Computed mutations in a nanobody against a beta-lactamase-inhibitor-like, PepSY-like protein from Flavobacteriaceae

Target sequence, possibly one domain of the full protein: MKNLMIVAAMSLGTMTAFAQEEAPAVEEVVTEVVESQDGFNEVAIEELPEAISAALEAAHPGATISKAYANEEAQYKLEVAKEDGSAVELYADAEGNWIDM
Starting nanobody (VHH), 113 residues: DVQLQASGGGSVQAGGSLRLSCVASQNLSRFTPVGWYRQVPGSQRERVALILLSLIKYAGSVEGRFTISRDNAKNSIYLQMNNLKPEDSAVYYCRAVTTNKYWGQGTQVTVSS

Modelled complex:
Amino acid sequence: MKNLMIVAAMSLGTMTAFAQEEAPAVEEVVTEVVESQDGFNEVAIEELPEAISAALEAAHPGATISKAYANEEAQYKLEVAKEDGSAVELYADAEGNWIDM
Amino acid sequence: DVQLQASGGGSVQAGGSLRLSCVASQNLSRFTPVGWYRQVPGSQRERVALILLSLIKYAGSVEGRFTISRDNAKNSIYLQMNNLKPEDSAVYYCRAVTTNKYWGQGTQVTVSS
């Protein structure tokens, strides 16, 4: 849980001591990414997190993915052909939660 | 919670090499993307290298000189930096993403002419 001793050993490199309090869990990427969030890159469908495929089958039985994309925020875009012949564009996170984008 | 520990920075002469390491406190194999970013004071943090599933991307200014890699058995992300230039001087940060976004603390790289 805590590895304070390792951090303390690293503080021998004193220059990083000023930056280590900048633990980032903050909106660093959100503000920077606004202009580049169309940074989706086509990825192989078989590389998608399994949770996404499972979520798609549950929400749209019989649907197939025609194209898949991912960005540096771990968001995924799916071009989906539903069983009724209609097409839809869906977005999900890596855990298979649908995202409203 | 996930913590990232970046190390390997330092001072080198131009043309030299450094290898940055970033160790995660939890299993890193579920993180994609993972990457390295850098920042010079007064500028925005810029992406240097990214692993996004099987896709690897580099900033144009470092392509051919830098190599990002990951070792899931060691929960580590690396940046091998060869043929370093003074313009590569910056604080380097590792980043790993799941549903949340995690940053390491910076490690300073200084390249002298």
């Amino acid at each position: 849980m805590k590895n304070l001793m390792i951090v303390a050993a690293m503080s021998l490199g004193t220059m990083t001591a000023f930056a280590q309090e900048e633990a980032p869990a903050v909106e660093e990427v959100v503000t920077e990414v606004v202009e580049s969030q169309d940074g989706f890159n086509e990825v192989a469908i078989e590389e998608l997190p399994e949770a996404i495929s499972a979520a798609l089958e549950a929400a749209h039985p019989g649907a197939t993915i025609s194209k898949a994309y991912a960005n540096e925020e771990a968001q995924y875009k799916l071009e989906v052909a539903k069983e009724d012949g209609s097409a839809v564009e869906l977005y999900a996170d890596a855990e298979g939660n649908w995202i409203d984008m | 919670d996930v913590q990232l520990q970046a190390s390997g920075g330092g001072s080198v002469q131009a043309g030299g090499s450094l290898r940055l390491s970033c160790v995660a406190s939890q299993n890193l194999s579920r993180f994609t993307p993972v990457g390295w970013y850098r920042q010079v004071p007064g500028s925005q943090r810029e992406r240097v290298a990214l692993i996004l599933l099987s896709l690897i991307k580099y900033a144009g200014s470092v392509e051919g000189r830098f190599t990002i890699s990951r070792d899931n058995a060691k929960n580590s992300i690396y940046l091998q930096m060869n043929n370093l230039k003074p313009e590569d001087s910056a604080v380097y940060y590792c980043r790993a993403v799941t549903t949340n976004k995690y940053w390491g603390q910076g490690t300073q790289v200084t390249v002298s002419s």

Residues are numbered sequentially along each chain. Structures and binding effects alike are computed; plausible as they may be, none has been measured.

The binding site on the target combines Glu47 in a helix, Ala70, Asn71, Ala74 and Tyr76 in strands, and loop residues Asn41, Glu42, Val43, Glu72, Glu73, Asp93, Ala94 and Glu95. It is rich in acidic side chains, with small or hydrophobic patches between them. In the starting nanobody, Arg47, Arg95 and Lys101 form salt bridges with Glu72 or Glu73. Leu50, Leu52, Leu53 and Leu55 of CDR2 pack across Glu72, Asn41, Ala70, Asn71, Val43 and Glu47. Pro33 of CDR1 covers Glu72 and Ala74. This nanobody is the first parent.

The first candidate combines Ser54Tyr in CDR2 with Arg95Phe and Lys101Asn in CDR3. In the parent, Ser54 hydrogen-bonds to target Glu47, Arg95 bonds to the backbone of Glu72 and pairs with Glu73, and Lys101 also pairs with Glu73. Predicted binding of the target by this binder after Ser54Tyr, Arg95Phe and Lys101Asn deteriorates greatly, and the parent is kept. The model yields no reliable placement, so the new contacts cannot be read. Losing two positive charges opposite acidic residues probably contributes, though the three effects are not separable.

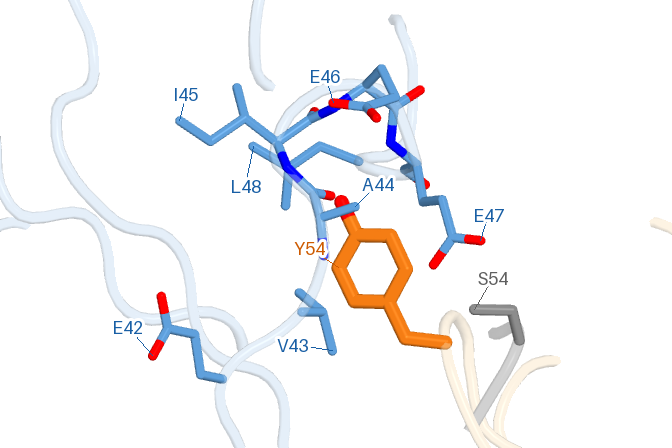
Close-up of Ser54Tyr laid onto the parent's pose, with the old side chain gray, the new one orange and target residues, including Glu47, blue. In every panel, a dashed line is a polar contact in that particular model; the description keeps to bonds found in a majority of the models.

The next candidate carries Leu55Asn in CDR2, where Leu55 packs on target Asn41. The target is predicted to associate less readily with the Leu55Asn variant than with the parent, which stays in place. Asn55 instead hydrogen-bonds to the backbone of Glu42, and the pose shifts. The new polar contact apparently does not repay the lost hydrophobic packing.

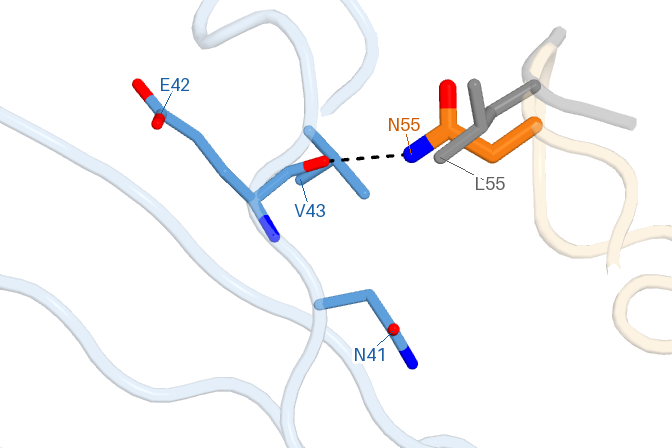
Close-up of Leu55Asn beside target residues Asn41, Glu42 and Val43.

Arg95His is then tested alone in CDR3, replacing the arginine that engages Glu72 and Glu73. The variant is set against the parent, and its predicted binding to the target is found to be inferior; Arg95 is retained. His95 makes no lasting contact with the target, and the pose shifts. Histidine is shorter and mostly uncharged at neutral pH, so it is likely a poor substitute for arginine beside two glutamates.

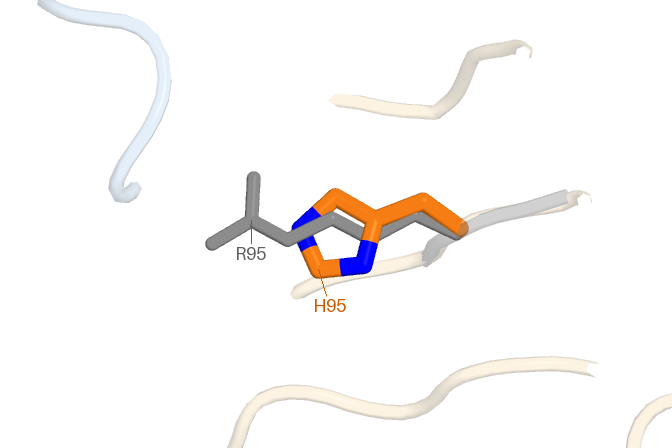
Close-up of Arg95His with the old binder laid onto the new pose; no target residue is near enough to be drawn.

At the same position, Arg95Met replaces the charged side chain with a flexible, uncharged one. Against the target, the Arg95Met form is predicted to perform worse than the parent, which again carries forward. Met95 finds no stable partner, the pose shifts, and Lys101 loses its packing on Glu73. The missing positive charge is the likely common factor among the replacements at this position.

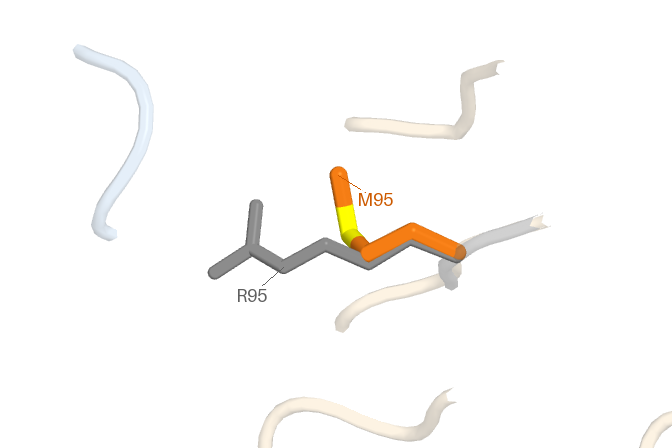
Close-up of Arg95Met with the old binder laid onto the new pose; no target residue is near enough to be drawn.

Ser54Gly removes the CDR2 side chain that hydrogen-bonds to target Glu47. Of the two, the parent and the Ser54Gly variant, the better predicted binder of the target is the variant, which becomes the new parent. Gly54 has only marginal contact with Glu47, but the pose shifts and Phe31 of CDR1 now packs on target Pro49. That added hydrophobic contact may offset the lost hydrogen bond, although the contacts explain the gain only in part.

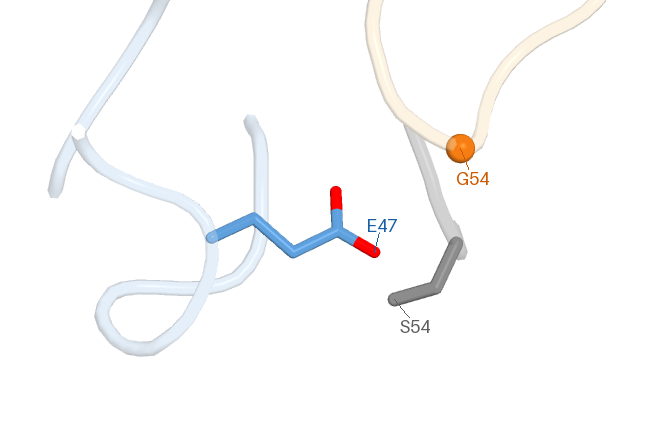
Close-up of Ser54Gly beside target Glu47.

Pro33Ser changes the CDR1 residue that packs on target Glu72 and Ala74. Now, when it comes to Pro33Ser, predicted binding to the target stays about where it was, and the parent keeps Pro33. Ser33 still packs on Glu72 and its side chain hydrogen-bonds to that residue's backbone, but the contact with Ala74 is gone and the pose differs. A polar contact seems to be traded for a hydrophobic one at little net cost.

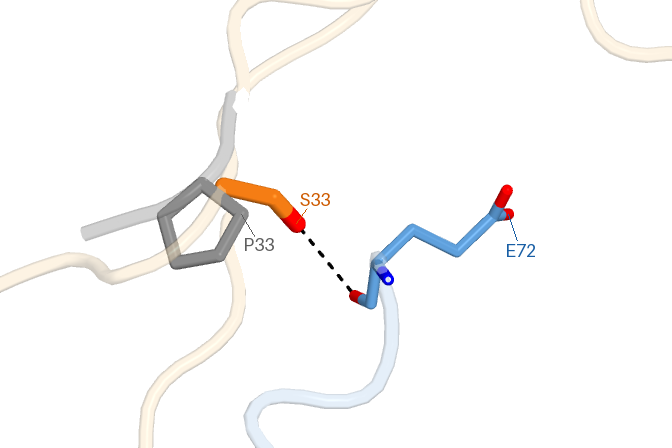
Close-up of Pro33Ser near target Glu72, with the old binder laid onto the new pose.

Ser29Gly lies in CDR1 at a position with no lasting contact with the target. Predicted binding of the target by this binder after Ser29Gly remains comparable, and the parent is unchanged. Gly29 makes no stable contact either, although the pose shifts. The small effect fits a residue outside the direct interface.

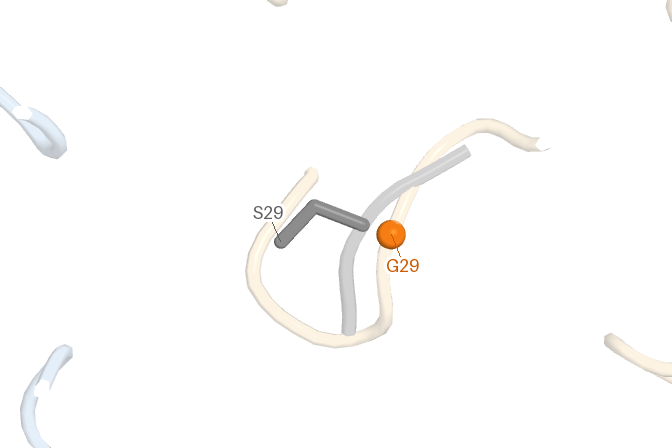
Close-up of Ser29Gly with the old binder laid onto the new pose; no target residue is near enough to be drawn.

Leu52Arg introduces a long, charged side chain in CDR2, where Leu52 packs on target Asn41, Ala70 and Asn71. The target is predicted to associate far less readily with the Leu52Arg variant than with the parent, which is retained. No trustworthy pose emerges from which to read new contacts. A bulky charged group probably suits the surface around Ala70 poorly.

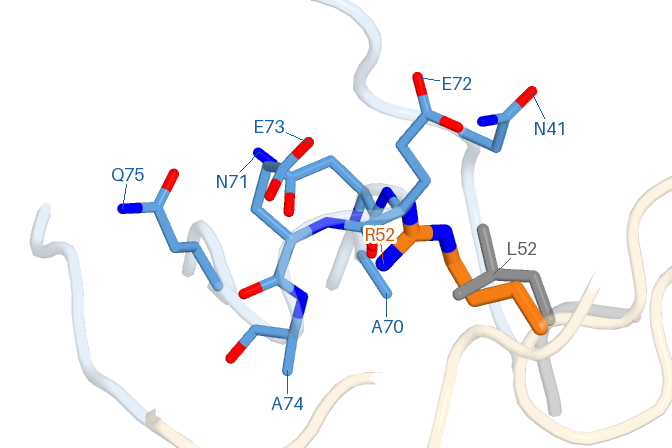
Close-up of Leu52Arg laid onto the parent's pose, near target Asn41, Ala70, Asn71 and Glu72.

Another candidate joins Pro33Arg in CDR1 with Leu52Tyr and Leu53Asn in CDR2. In the parent, Pro33 packs on Glu72 and Ala74, Leu52 on Asn41, Ala70 and Asn71, and Leu53 on Val43 and Glu47. The triple variant is set against the parent, and its predicted binding to the target is found to be far inferior; none of its mutations is adopted. The placement is too uncertain to assign contacts. Replacing two packing leucines with more polar residues may contribute, but no single mutation can be blamed.

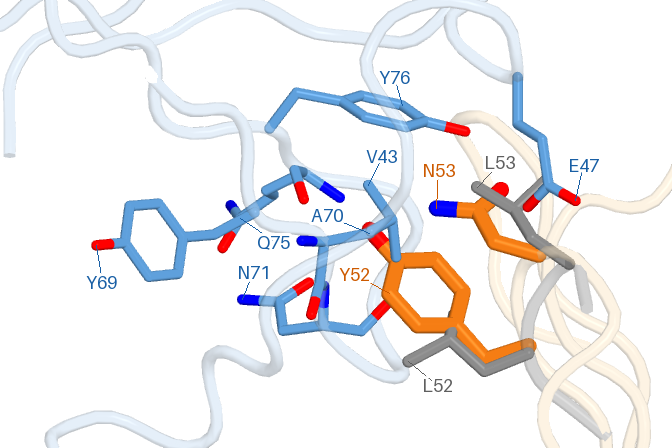
Close-up of Leu52Tyr and Leu53Asn laid onto the parent's pose, near target Val43, Glu47, Ala70 and Asn71.

Leu52Val is a milder change at the CDR2 position facing Asn41, Ala70 and Asn71. Against the target, the Leu52Val form is predicted to perform worse than the parent, so Leu52 stays. Val52 still packs on Ala70 and Asn71 but no longer reaches Asn41, and the pose shifts. Valine's smaller side chain likely fills this site less completely.

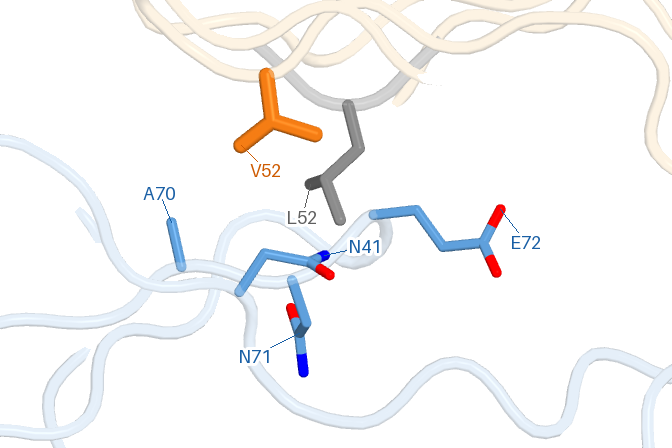
Close-up of Leu52Val beside target Asn41, Ala70, Asn71 and Glu72.

Gly54Phe places a large aromatic side chain in CDR2, where Gly54 only grazes target Glu47. Of the two, the parent and the Gly54Phe variant, the better predicted binder of the target is the parent. Phe54 does pack on Glu47, but the pose shifts. A bulky hydrophobic group beside a charged residue is probably a poor match, despite the added contact.

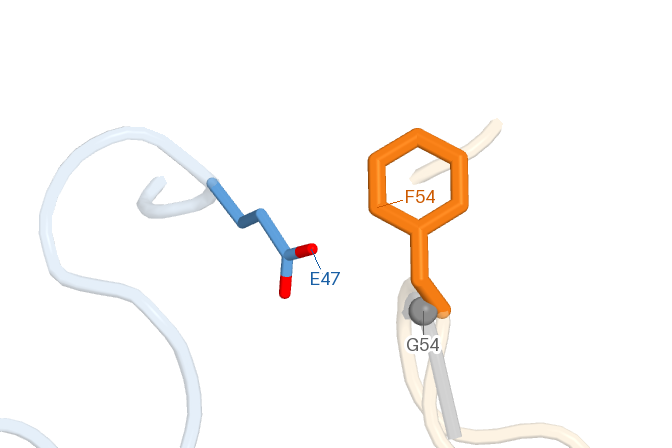
Close-up of Gly54Phe beside target Glu47.

The following candidate combines Phe31Asn in CDR1 with Val97Ala and Lys101Glu in CDR3. In the parent, Phe31 packs on target Pro49, Val97 packs on Glu73, and Lys101 packs on and pairs with Glu73. Now, when it comes to Phe31Asn, Val97Ala and Lys101Glu together, predicted binding to the target gets worse, and the parent is kept. Asn31 retains Pro49 and its side chain hydrogen-bonds to the backbone of Glu47, Ala97 still packs on Glu73, and Lys57 gains a salt bridge with Glu35. Glu101, however, sits near the like-charged Glu73, a likely but not isolated cause.

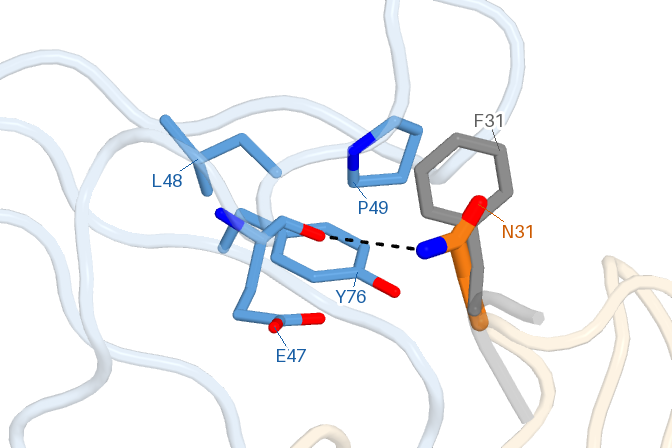
Close-up of Phe31Asn beside target Glu47, Leu48, Pro49 and Tyr76.

Pro33Asn, Leu50Ala and Leu52Trp are tested together. Pro33 packs on target Glu72 and Ala74, Leu50 on Glu72, and Leu52 on Asn41, Ala70 and Asn71. Predicted binding of the target by this binder after these mutations deteriorates greatly, and the parent stands. Asn33 hydrogen-bonds through its side chain to the backbone of Asn71 and Glu72, and Trp52 adds Glu72 to its packing. Ala50 loses its contact, while Phe31 leaves Pro49 and Lys57 loses its hydrogen bond to Asn41. The changes in side-chain size may disturb the fit, but their effects cannot be separated.

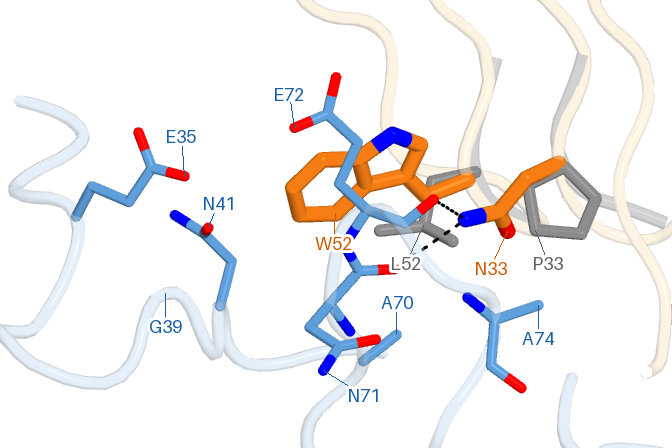
Close-up of Pro33Asn and Leu52Trp near target Asn41, Ala70, Asn71, Glu72 and Ala74, with the old binder laid onto the new pose.

A further candidate joins Ser29Gly, Pro33Ser and Gly54Ser, the last restoring the original serine. In the parent, Ser29 makes no lasting contact, Pro33 packs on target Glu72 and Ala74, and Gly54 barely meets Glu47. The target is predicted to associate more readily with this triple variant, and all three mutations pass into the new parent. Ser33 packs on Glu72 and its side chain hydrogen-bonds to the backbone there; Ser54 bonds to Glu47 through both backbone and side chain. Thr32 gains contacts with Ala74 and Tyr76, while Phe31 loses Pro49 and Lys101 its packing on Glu73. The added polar contacts may explain the gain, but it belongs to the combination.

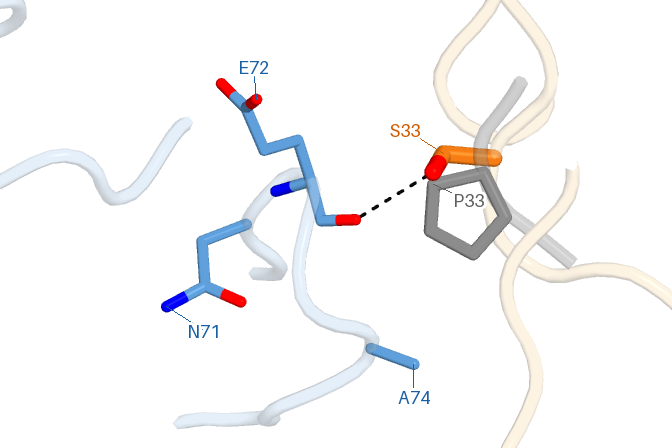
Close-up of Pro33Ser beside target Asn71, Glu72 and Ala74.

Val97Pro alters the CDR3 residue that packs on target Glu73. The variant is set against the parent, and its predicted binding to the target is found to be far inferior, so Val97 remains. Pro97 still packs on Glu73, but the pose shifts: Arg47 loses its packing on Glu72, Ser54 its backbone hydrogen bond to Glu47, and Arg95 its salt bridge with Glu72. Proline's rigidity may disturb the loop.

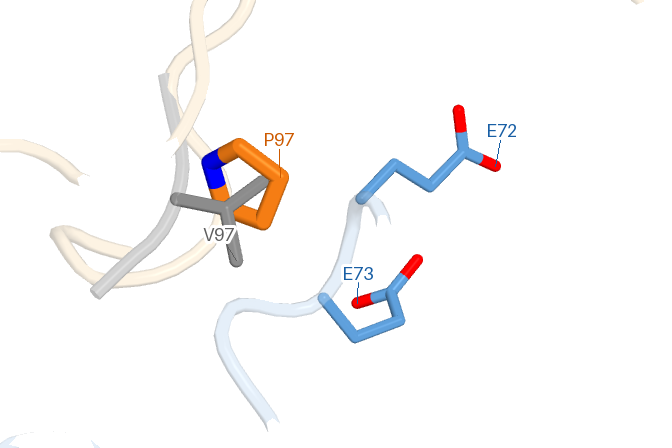
Close-up of Val97Pro near target Glu72 and Glu73, with the old binder laid onto the new pose.

Leu50Lys, Leu52Asn and Val97Leu are combined in one candidate. Leu50 packs on target Glu72, Leu52 on Asn41, Ala70 and Asn71, and Val97 on Glu73. Against the target, this form is predicted to perform far worse than the parent, which is retained. The modelled placement is not dependable enough to show new contacts. Loss of hydrophobic packing at positions 50 and 52 is a plausible contributor, not an isolated cause.

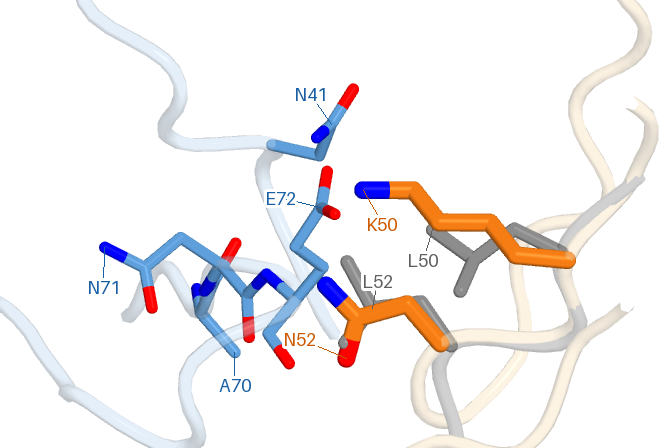
Close-up of Leu50Lys and Leu52Asn laid onto the parent's pose, near target Asn41, Ala70, Asn71 and Glu72.

The best design overall is therefore the parent carrying Ser29Gly and Pro33Ser relative to the start, with Ser54 restored: DVQLQASGGGSVQAGGSLRLSCVASQNLGRFTSVGWYRQVPGSQRERVALILLSLIKYAGSVEGRFTISRDNAKNSIYLQMNNLKPEDSAVYYCRAVTTNKYWGQGTQVTVSS

It is predicted to bind far better than the starting nanobody, with a confidently modelled interface.

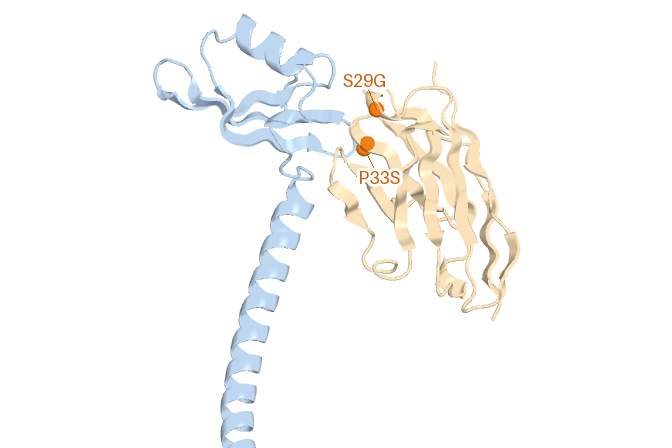
The whole final complex, with the target pale blue, the binder pale orange and the side chains that differ from the start shown as orange spheres.

Taken together, the predictions favor a binder that sets positive charge against the target's Glu72 and Glu73. Arg95 is the best-supported case: histidine and methionine each weaken predicted binding alone, and phenylalanine fails within a combination. Arg47 and Lys101 also form salt bridges here, but Arg47 is never varied and Lys101 only alongside other mutations; an acidic residue at 101 is best avoided.

CDR2 needs hydrophobic side chains of the right size. Leu52 suits Asn41, Ala70 and Asn71 better than valine or arginine, while tyrosine, tryptophan and asparagine appear only in failing combinations. Leu55 is favored over asparagine. Leucine also seems sensible at 50 and 53, though neither position is tested alone.

Near Glu47, position 54 favors a small residue: glycine and serine each appear in improved designs, phenylalanine is worse alone, and tyrosine fails in combination. Position 33 accepts proline or serine, and position 29 tolerates glycine. Val97 is worth keeping, and proline there is to be avoided; alanine and leucine remain unresolved because they are tested only in combinations. Tyr37, Lys57 and Thr99 contact the target in the final model, but their replacements are untested.